User: How can a nanobody grip a patch of loops and short helices that mixes greasy side chains, acidic groups and exposed backbone? The target is the FKBP-type domain of mouse FKBP6, an inactive peptidyl-prolyl isomerase.

Target: DASVLVKYSGYLEHMDKPFDSNCFRKTPRLMKLGEDITLWGMELGLLSMRKGELARFLFKPAYAYGTLGCPPLIPPNATVLFEIELIDFL

Starting nanobody: EVQLVESGGGLVQTGDSLRLSCAASGSLSGVYQVAWFRQAPGKQRELVARVFSSGMKQYADFAKVRFTISRDTAKQTVYLQMSSLRPEDTAVYYCAVEIRRRGYWGQGTQVTVSS

Here is the predicted structure of the unmutated complex.
Amino acid sequence: DASVLVKYSGYLEHMDKPFDSNCFRKTPRLMKLGEDITLWGMELGLLSMRKGELARFLFKPAYAYGTLGCPPLIPPNATVLFEIELIDFL
Amino acid sequence: EVQLVESGGGLVQTGDSLRLSCAASGSLSGVYQVAWFRQAPGKQRELVARVFSSGMKQYADFAKVRFTISRDTAKQTVYLQMSSLRPEDTAVYYCAVEIRRRGYWGQGTQVTVSS
């Protein structure tokens, strides 16, 4: 499995402020596919991307946090938007 | 259709370990995720750990080093191994599962960590 360097922001649908982001820290995050990436949608999205690509993904609950959500920030059955920049494959 | 019963909570001292168990009655066939949440007095319920059907795990920051979620599919049981417990870990711990887009929750088990 490959490792990736990414910058990302996750948003609840229709919200301007992210619930999760590494853009506030200037350092891209190193993540290992299959181990460090917790959302199925994010792993699938990253596998579809090329080095240097910036992409936006809309993840339905089945590809994100499901019916359980991630309280307090993410309610049940939430569709989420992720903006992901794939900096590099390692 | 599915009922969950947590056990293993109790009063312990700072630094102790505890293993929480969650026994399921009914079939867990088709499970998407199993998870532990907790709720301390006066606070909102928060994720502790989850494991998706793919095997991928997610931990809250406070739990990432000290807690481990696991499941025994044959026994239909979900575990939370907690180590290096601190007073701030005091909470009611809830087991939850999601099957076919429906969530099922246990009644919770109290964990109290004294200083």

Advisor: It has to cover nonpolar surface while giving any buried polar group a partner. All structures and binding effects here come from computation, not experiment. Numbering runs sequentially along each chain, without an antibody scheme.

User: The starting nanobody has no reliable placement, so its CDR2 Arg50 has no assignable contacts. What does R50Y do?

Advisor: Predicted affinity falls. This variant cannot be placed reliably either, so contacts offer no explanation.

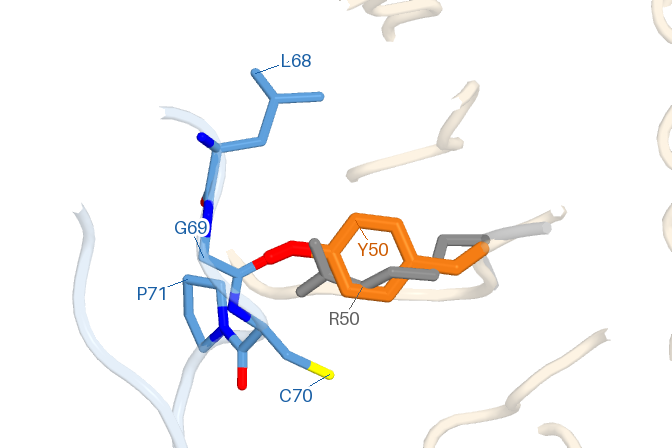
R50Y near target Leu68 to Pro71, with the old binder overlaid on the new pose; close-ups show old side chains gray, new ones orange and target residues blue. Dashes in these pictures mark polar contacts in a single prediction; the text follows the consensus of the predictions, so the two can differ.

User: And Q33H, at CDR1 Gln33, whose partners are also unknown?

Advisor: It is expected to reduce affinity, with the pose still uncertain.

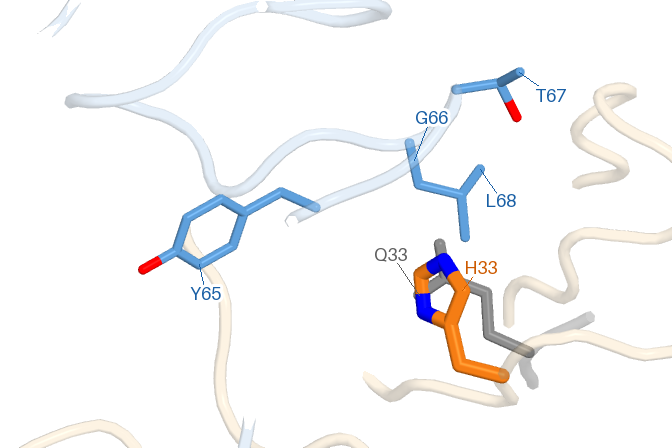
Q33H beside target Tyr65 to Leu68.

User: What about Q33W+E98N, which also replaces the equally unplaced Glu98 in CDR3?

Advisor: The modelled interaction gets weaker. No dependable pose emerges, and neither substitution can be blamed individually.

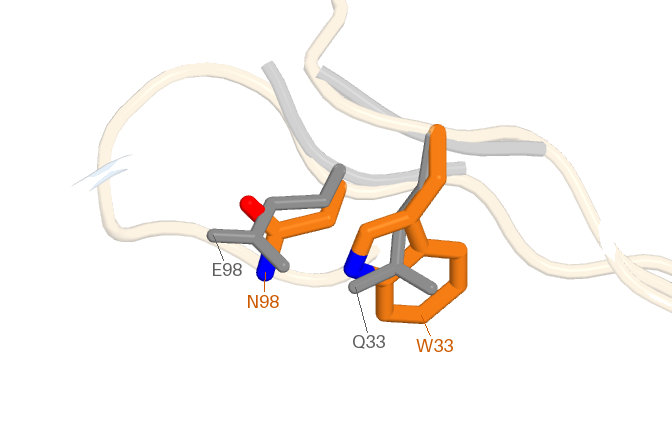
Q33W+E98N, old binder overlaid on the new pose, with no target residue close enough to draw.

User: S53M+I99V changes CDR2 Ser53 and CDR3 Ile99, neither with known contacts. What happens?

Advisor: Predicted affinity is essentially unchanged and the placement remains unresolved. The starting sequence stays the current lead.

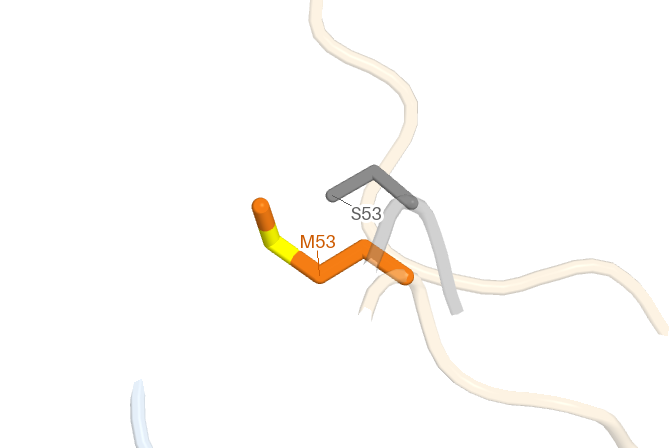
S53M, with no target residue close enough to draw.

User: How about F52W+M56A, at the likewise unplaced Phe52 and Met56 of CDR2?

Advisor: The pair is predicted to improve binding and becomes the current lead. A credible pose appears, with Trp52 against target Thr38 and Leu39, and Ala56 grazing target Glu35 and Ile37. The larger ring may supply an anchor while alanine makes room, but their effects are not separated here.

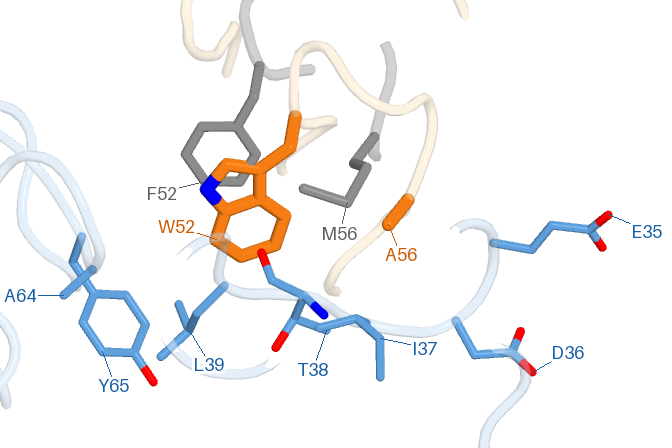
F52W+M56A with target Glu35 to Leu39, Ala64 and Tyr65.

User: Binder Ala35 just brushes target Leu68, and binder Ser54 brushes target Gly34. What does A35Q+S54D do?

Advisor: Predicted affinity falls sharply, and the pose is no longer reliable. Glutamine may crowd the leucine, or aspartate may be repelled by this acidic part of the target.

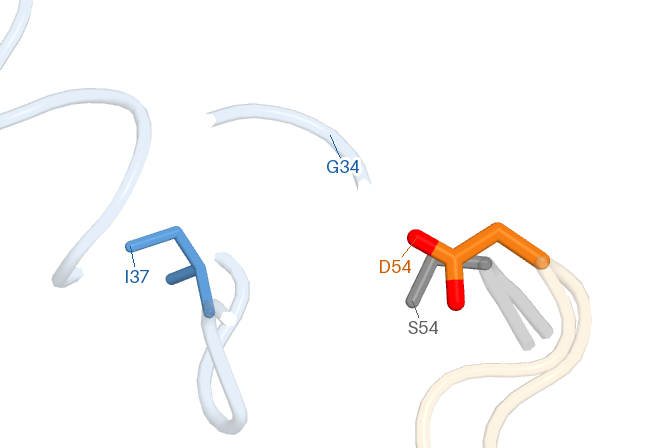
S54D near target Gly34 and Ile37, with the variant overlaid on the earlier pose.

User: And S54R+I99V, replacing that same serine and Ile99, which has no lasting target contact?

Advisor: The modelled interaction gets stronger, and both are carried forward. Arg54 forms a salt bridge with target Glu43, lies against Trp40 and hydrogen-bonds to the Thr38 backbone. Binder Trp52 and Ala56 also gain contacts with Thr38. Val99 stays off the interface, so arginine, with its complementary charge and long reach, is the likelier contributor.

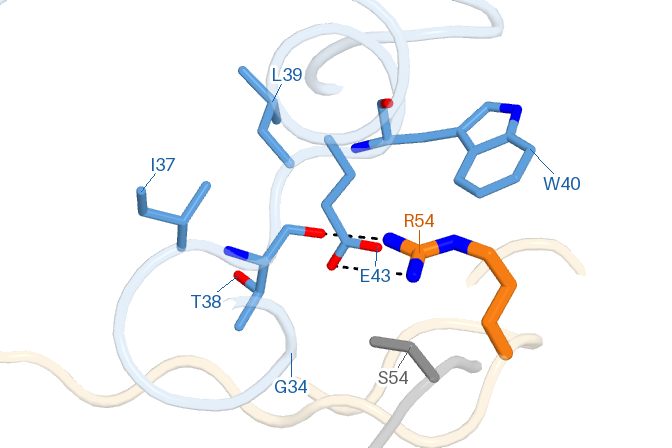
S54R with target Gly34, Ile37 to Trp40, and Glu43.

User: Binder Arg50 now hydrogen-bonds to the backbone of target Gly69. How does R50Y fare in this setting?

Advisor: It is expected to reduce affinity greatly. Tyrosine keeps that bond and adds contact with target Leu68 and Cys70, but binder Tyr32 shifts from target Ala62 to Trp40, and binder Gln44 loses target Pro72. The rigid ring may disturb the overall fit, though the contacts do not clearly explain so large a loss.

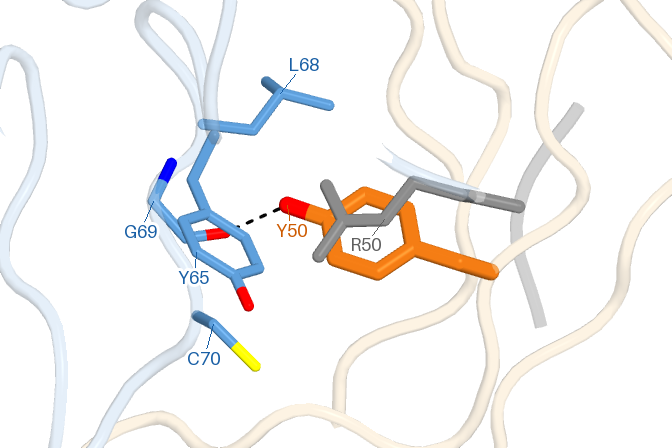
R50Y with target Tyr65, Leu68, Gly69 and Cys70.

User: Binder Gln33 bonds to the backbone of target Tyr65 and rests against Leu68, while Ser53 has no steady partner. What about Q33W+S53M?

Advisor: Predicted affinity rises, making this the current lead. Trp33 keeps both interactions, plausibly offering the leucine a broader nonpolar face, and Met53 reaches target Trp40. Binder Tyr32 trades target Ala62 for Trp40 and Ala64, while binder Phe37 loses Leu68. Both substitutions appeared in earlier pairs without a predicted gain, so context seems to matter.

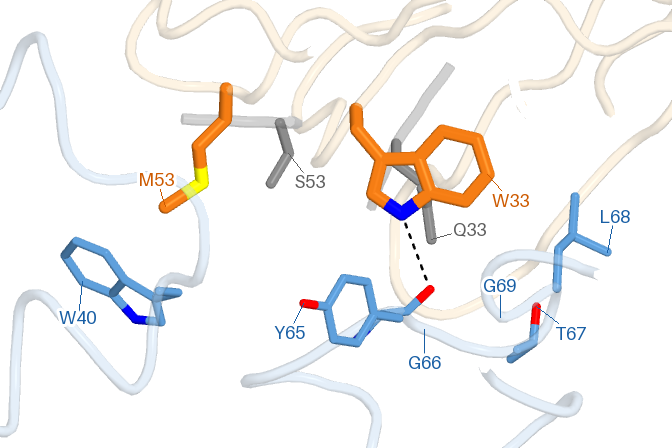
Q33W+S53M with target Trp40 and Tyr65 to Gly69.

User: Binder Trp33 holds target Tyr65 and Leu68, and Trp52 spans Thr38, Leu39 and Tyr65. What follows from W33Q+W52F?

Advisor: The modelled interaction gets much weaker. Gln33 keeps the same partners, but Phe52 misses Tyr65, and binder Tyr32 returns from target Trp40 and Ala64 to Ala62. Two smaller side chains probably fill the interface less well.

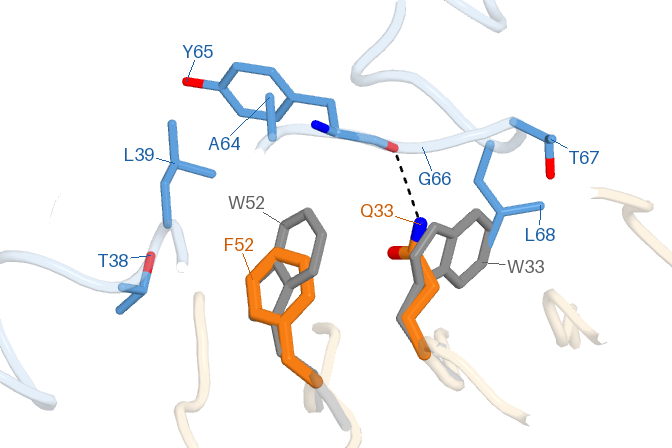
W33Q+W52F with target Thr38, Leu39 and Ala64 to Leu68, old binder overlaid on the new pose.

User: Binder Glu98 lies along target Gly66 and Thr67, hydrogen-bonding to the threonine's backbone and side chain. What does E98S do?

Advisor: It is predicted to impair binding severely, and no trustworthy pose remains. Serine is probably too short to replace the carboxylate's bonds.

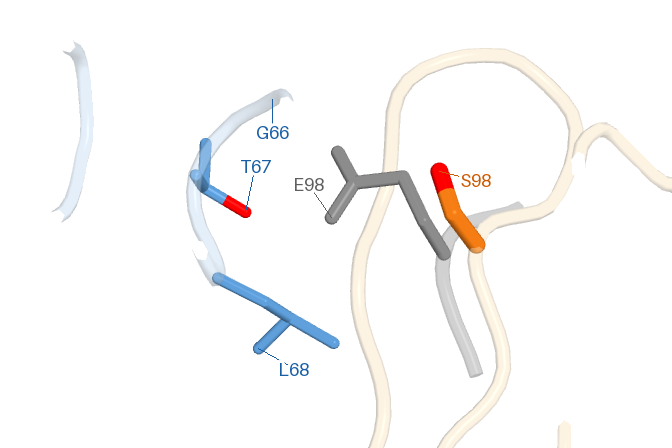
E98S beside target Gly66, Thr67 and Leu68.

User: What about W52F alone, replacing the ring that touches target Thr38, Leu39 and Tyr65?

Advisor: Predicted affinity falls. Phenylalanine retains Thr38 and Leu39 but loses Tyr65, suggesting that tryptophan's extra reach bridges the two target segments. The drop is milder than with W33Q included, which implies that Trp33 contributes too.

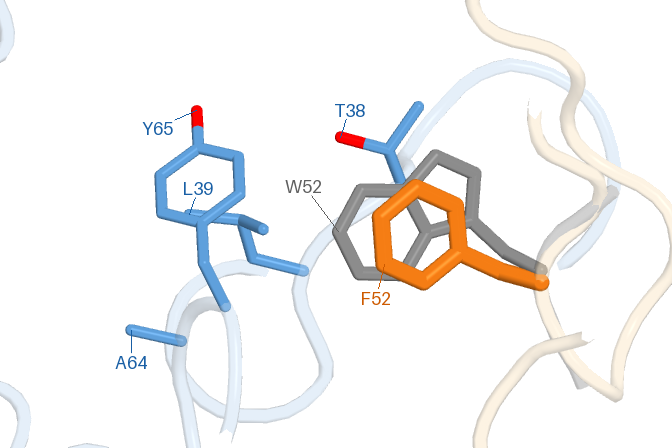
W52F with target Thr38, Leu39, Ala64 and Tyr65.

User: Binder Tyr32 lies against target Trp40 and Ala64, bonding to both backbones, and the backbone of CDR3 Gly103 bonds to target Thr67. How does Y32L+G103F fare?

Advisor: The pair is expected to reduce affinity substantially, and the placement becomes uncertain. Leucine lacks tyrosine's hydroxyl, and phenylalanine may crowd or reshape the loop where glycine fits. Either could be responsible.

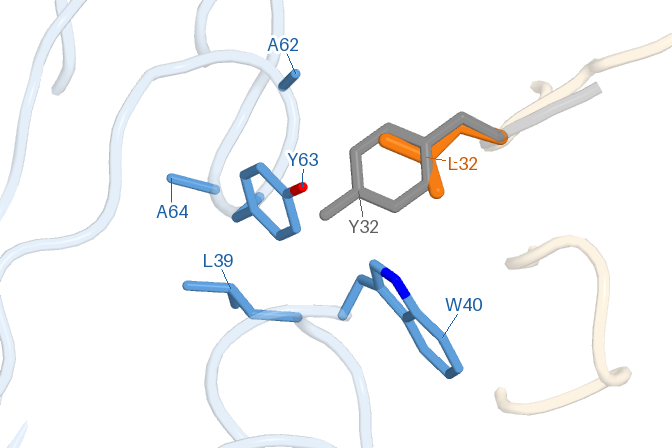
Y32L with target Leu39, Trp40 and Ala62 to Ala64, variant overlaid on the earlier pose.

User: In the current lead, binder Arg50 rests against target Cys70. What happens with R50S?

Advisor: The modelled interaction gets stronger, and the substitution is kept. Serine has no steady target contact, and binder Arg101 loses target Ala62. However, binder Tyr32 gains a bond to the target's Tyr63 backbone, Glu98 gains one to the Leu68 backbone, and Trp105 meets Pro71. Less bulk may let the surfaces settle together, consistent with tyrosine's predicted losses here.

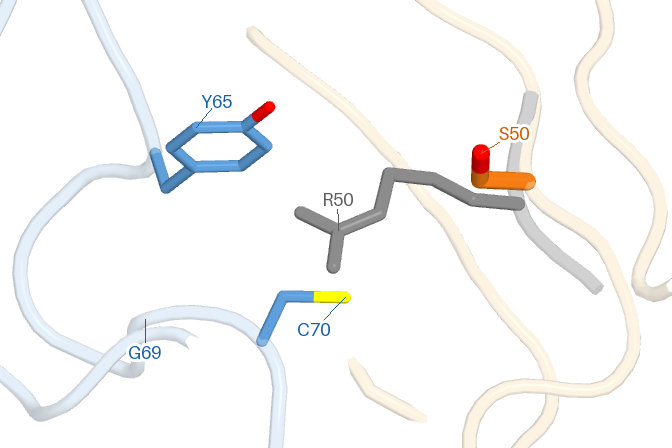
R50S with target Tyr65, Gly69 and Cys70.

User: Binder Arg54 touches target Gly34 and Trp40 and pairs with Glu43. What about R54G?

Advisor: Predicted affinity falls steeply, and the pose loses its definition. Glycine offers neither charge nor side-chain packing, which supports arginine as an anchor.

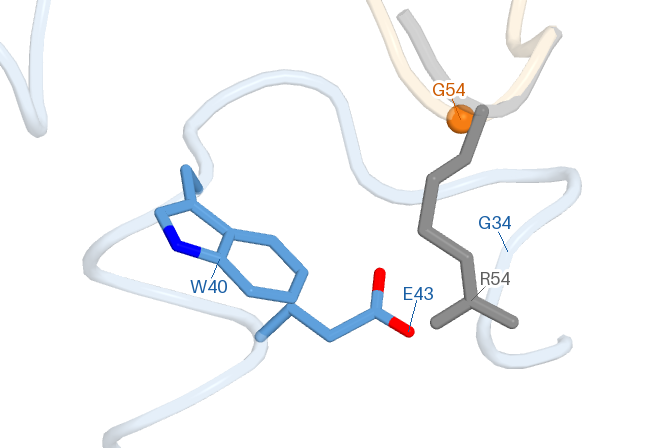
R54G with target Gly34, Trp40 and Glu43, variant overlaid on the earlier pose.

User: Binder Glu98 now bonds to target Thr67 and the Leu68 backbone, alongside Gly66. And E98M?

Advisor: It is predicted to impair binding greatly, leaving no reliable pose. Methionine has comparable length but no carboxylate. Together with serine, it suggests that this position needs both reach and strong hydrogen-bond acceptors.

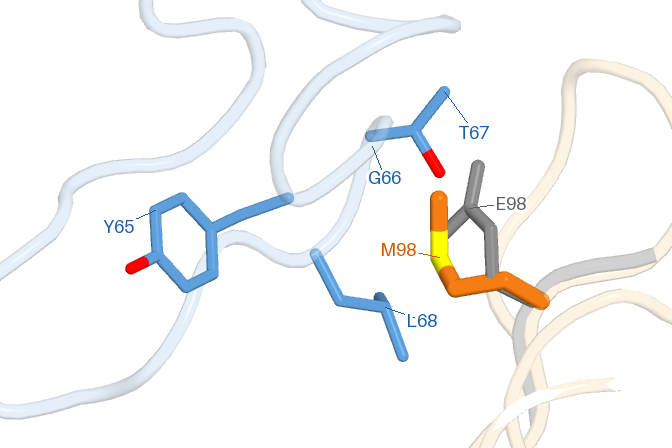
E98M with target Tyr65 to Leu68, variant overlaid on the earlier pose.

User: Which design is best overall, and what does this target want?

Advisor: The best carries Q33W+R50S+F52W+S53M+S54R+M56A+I99V, with a confidently modelled interface and far higher predicted affinity than the start.

Final nanobody: EVQLVESGGGLVQTGDSLRLSCAASGSLSGVYWVAWFRQAPGKQRELVASVWMRGAKQYADFAKVRFTISRDTAKQTVYLQMSSLRPEDTAVYYCAVEVRRRGYWGQGTQVTVSS

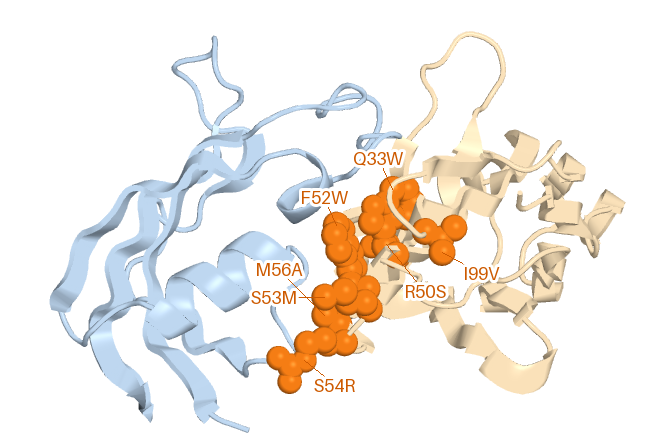
The whole final complex, target pale blue and binder pale orange, with side chains that differ from the start as orange spheres.

The predictions favor two polar anchors on the binder: Arg54, pairing with target Glu43, and Glu98, bonding to target Thr67 and Leu68. They also favor large aromatics, with Trp52 bridging target Thr38, Leu39 and Tyr65, and Trp33 covering Leu68 while bonding to the Tyr65 backbone. Binder Tyr32 and Met53 meet target Trp40, though neither is tested alone. Framework Phe37, Gln44, Leu47 and Trp105 cover the target loop from Leu68 to Pro72.

On the binder, the predictions favor a small residue at 50 and argue against tyrosine there, a smaller ring at 52, or giving up Arg54 or Glu98. Evidence from paired substitutions, which is less certain, favors keeping positions 35, 56 and 103 small and avoiding an acid at 54.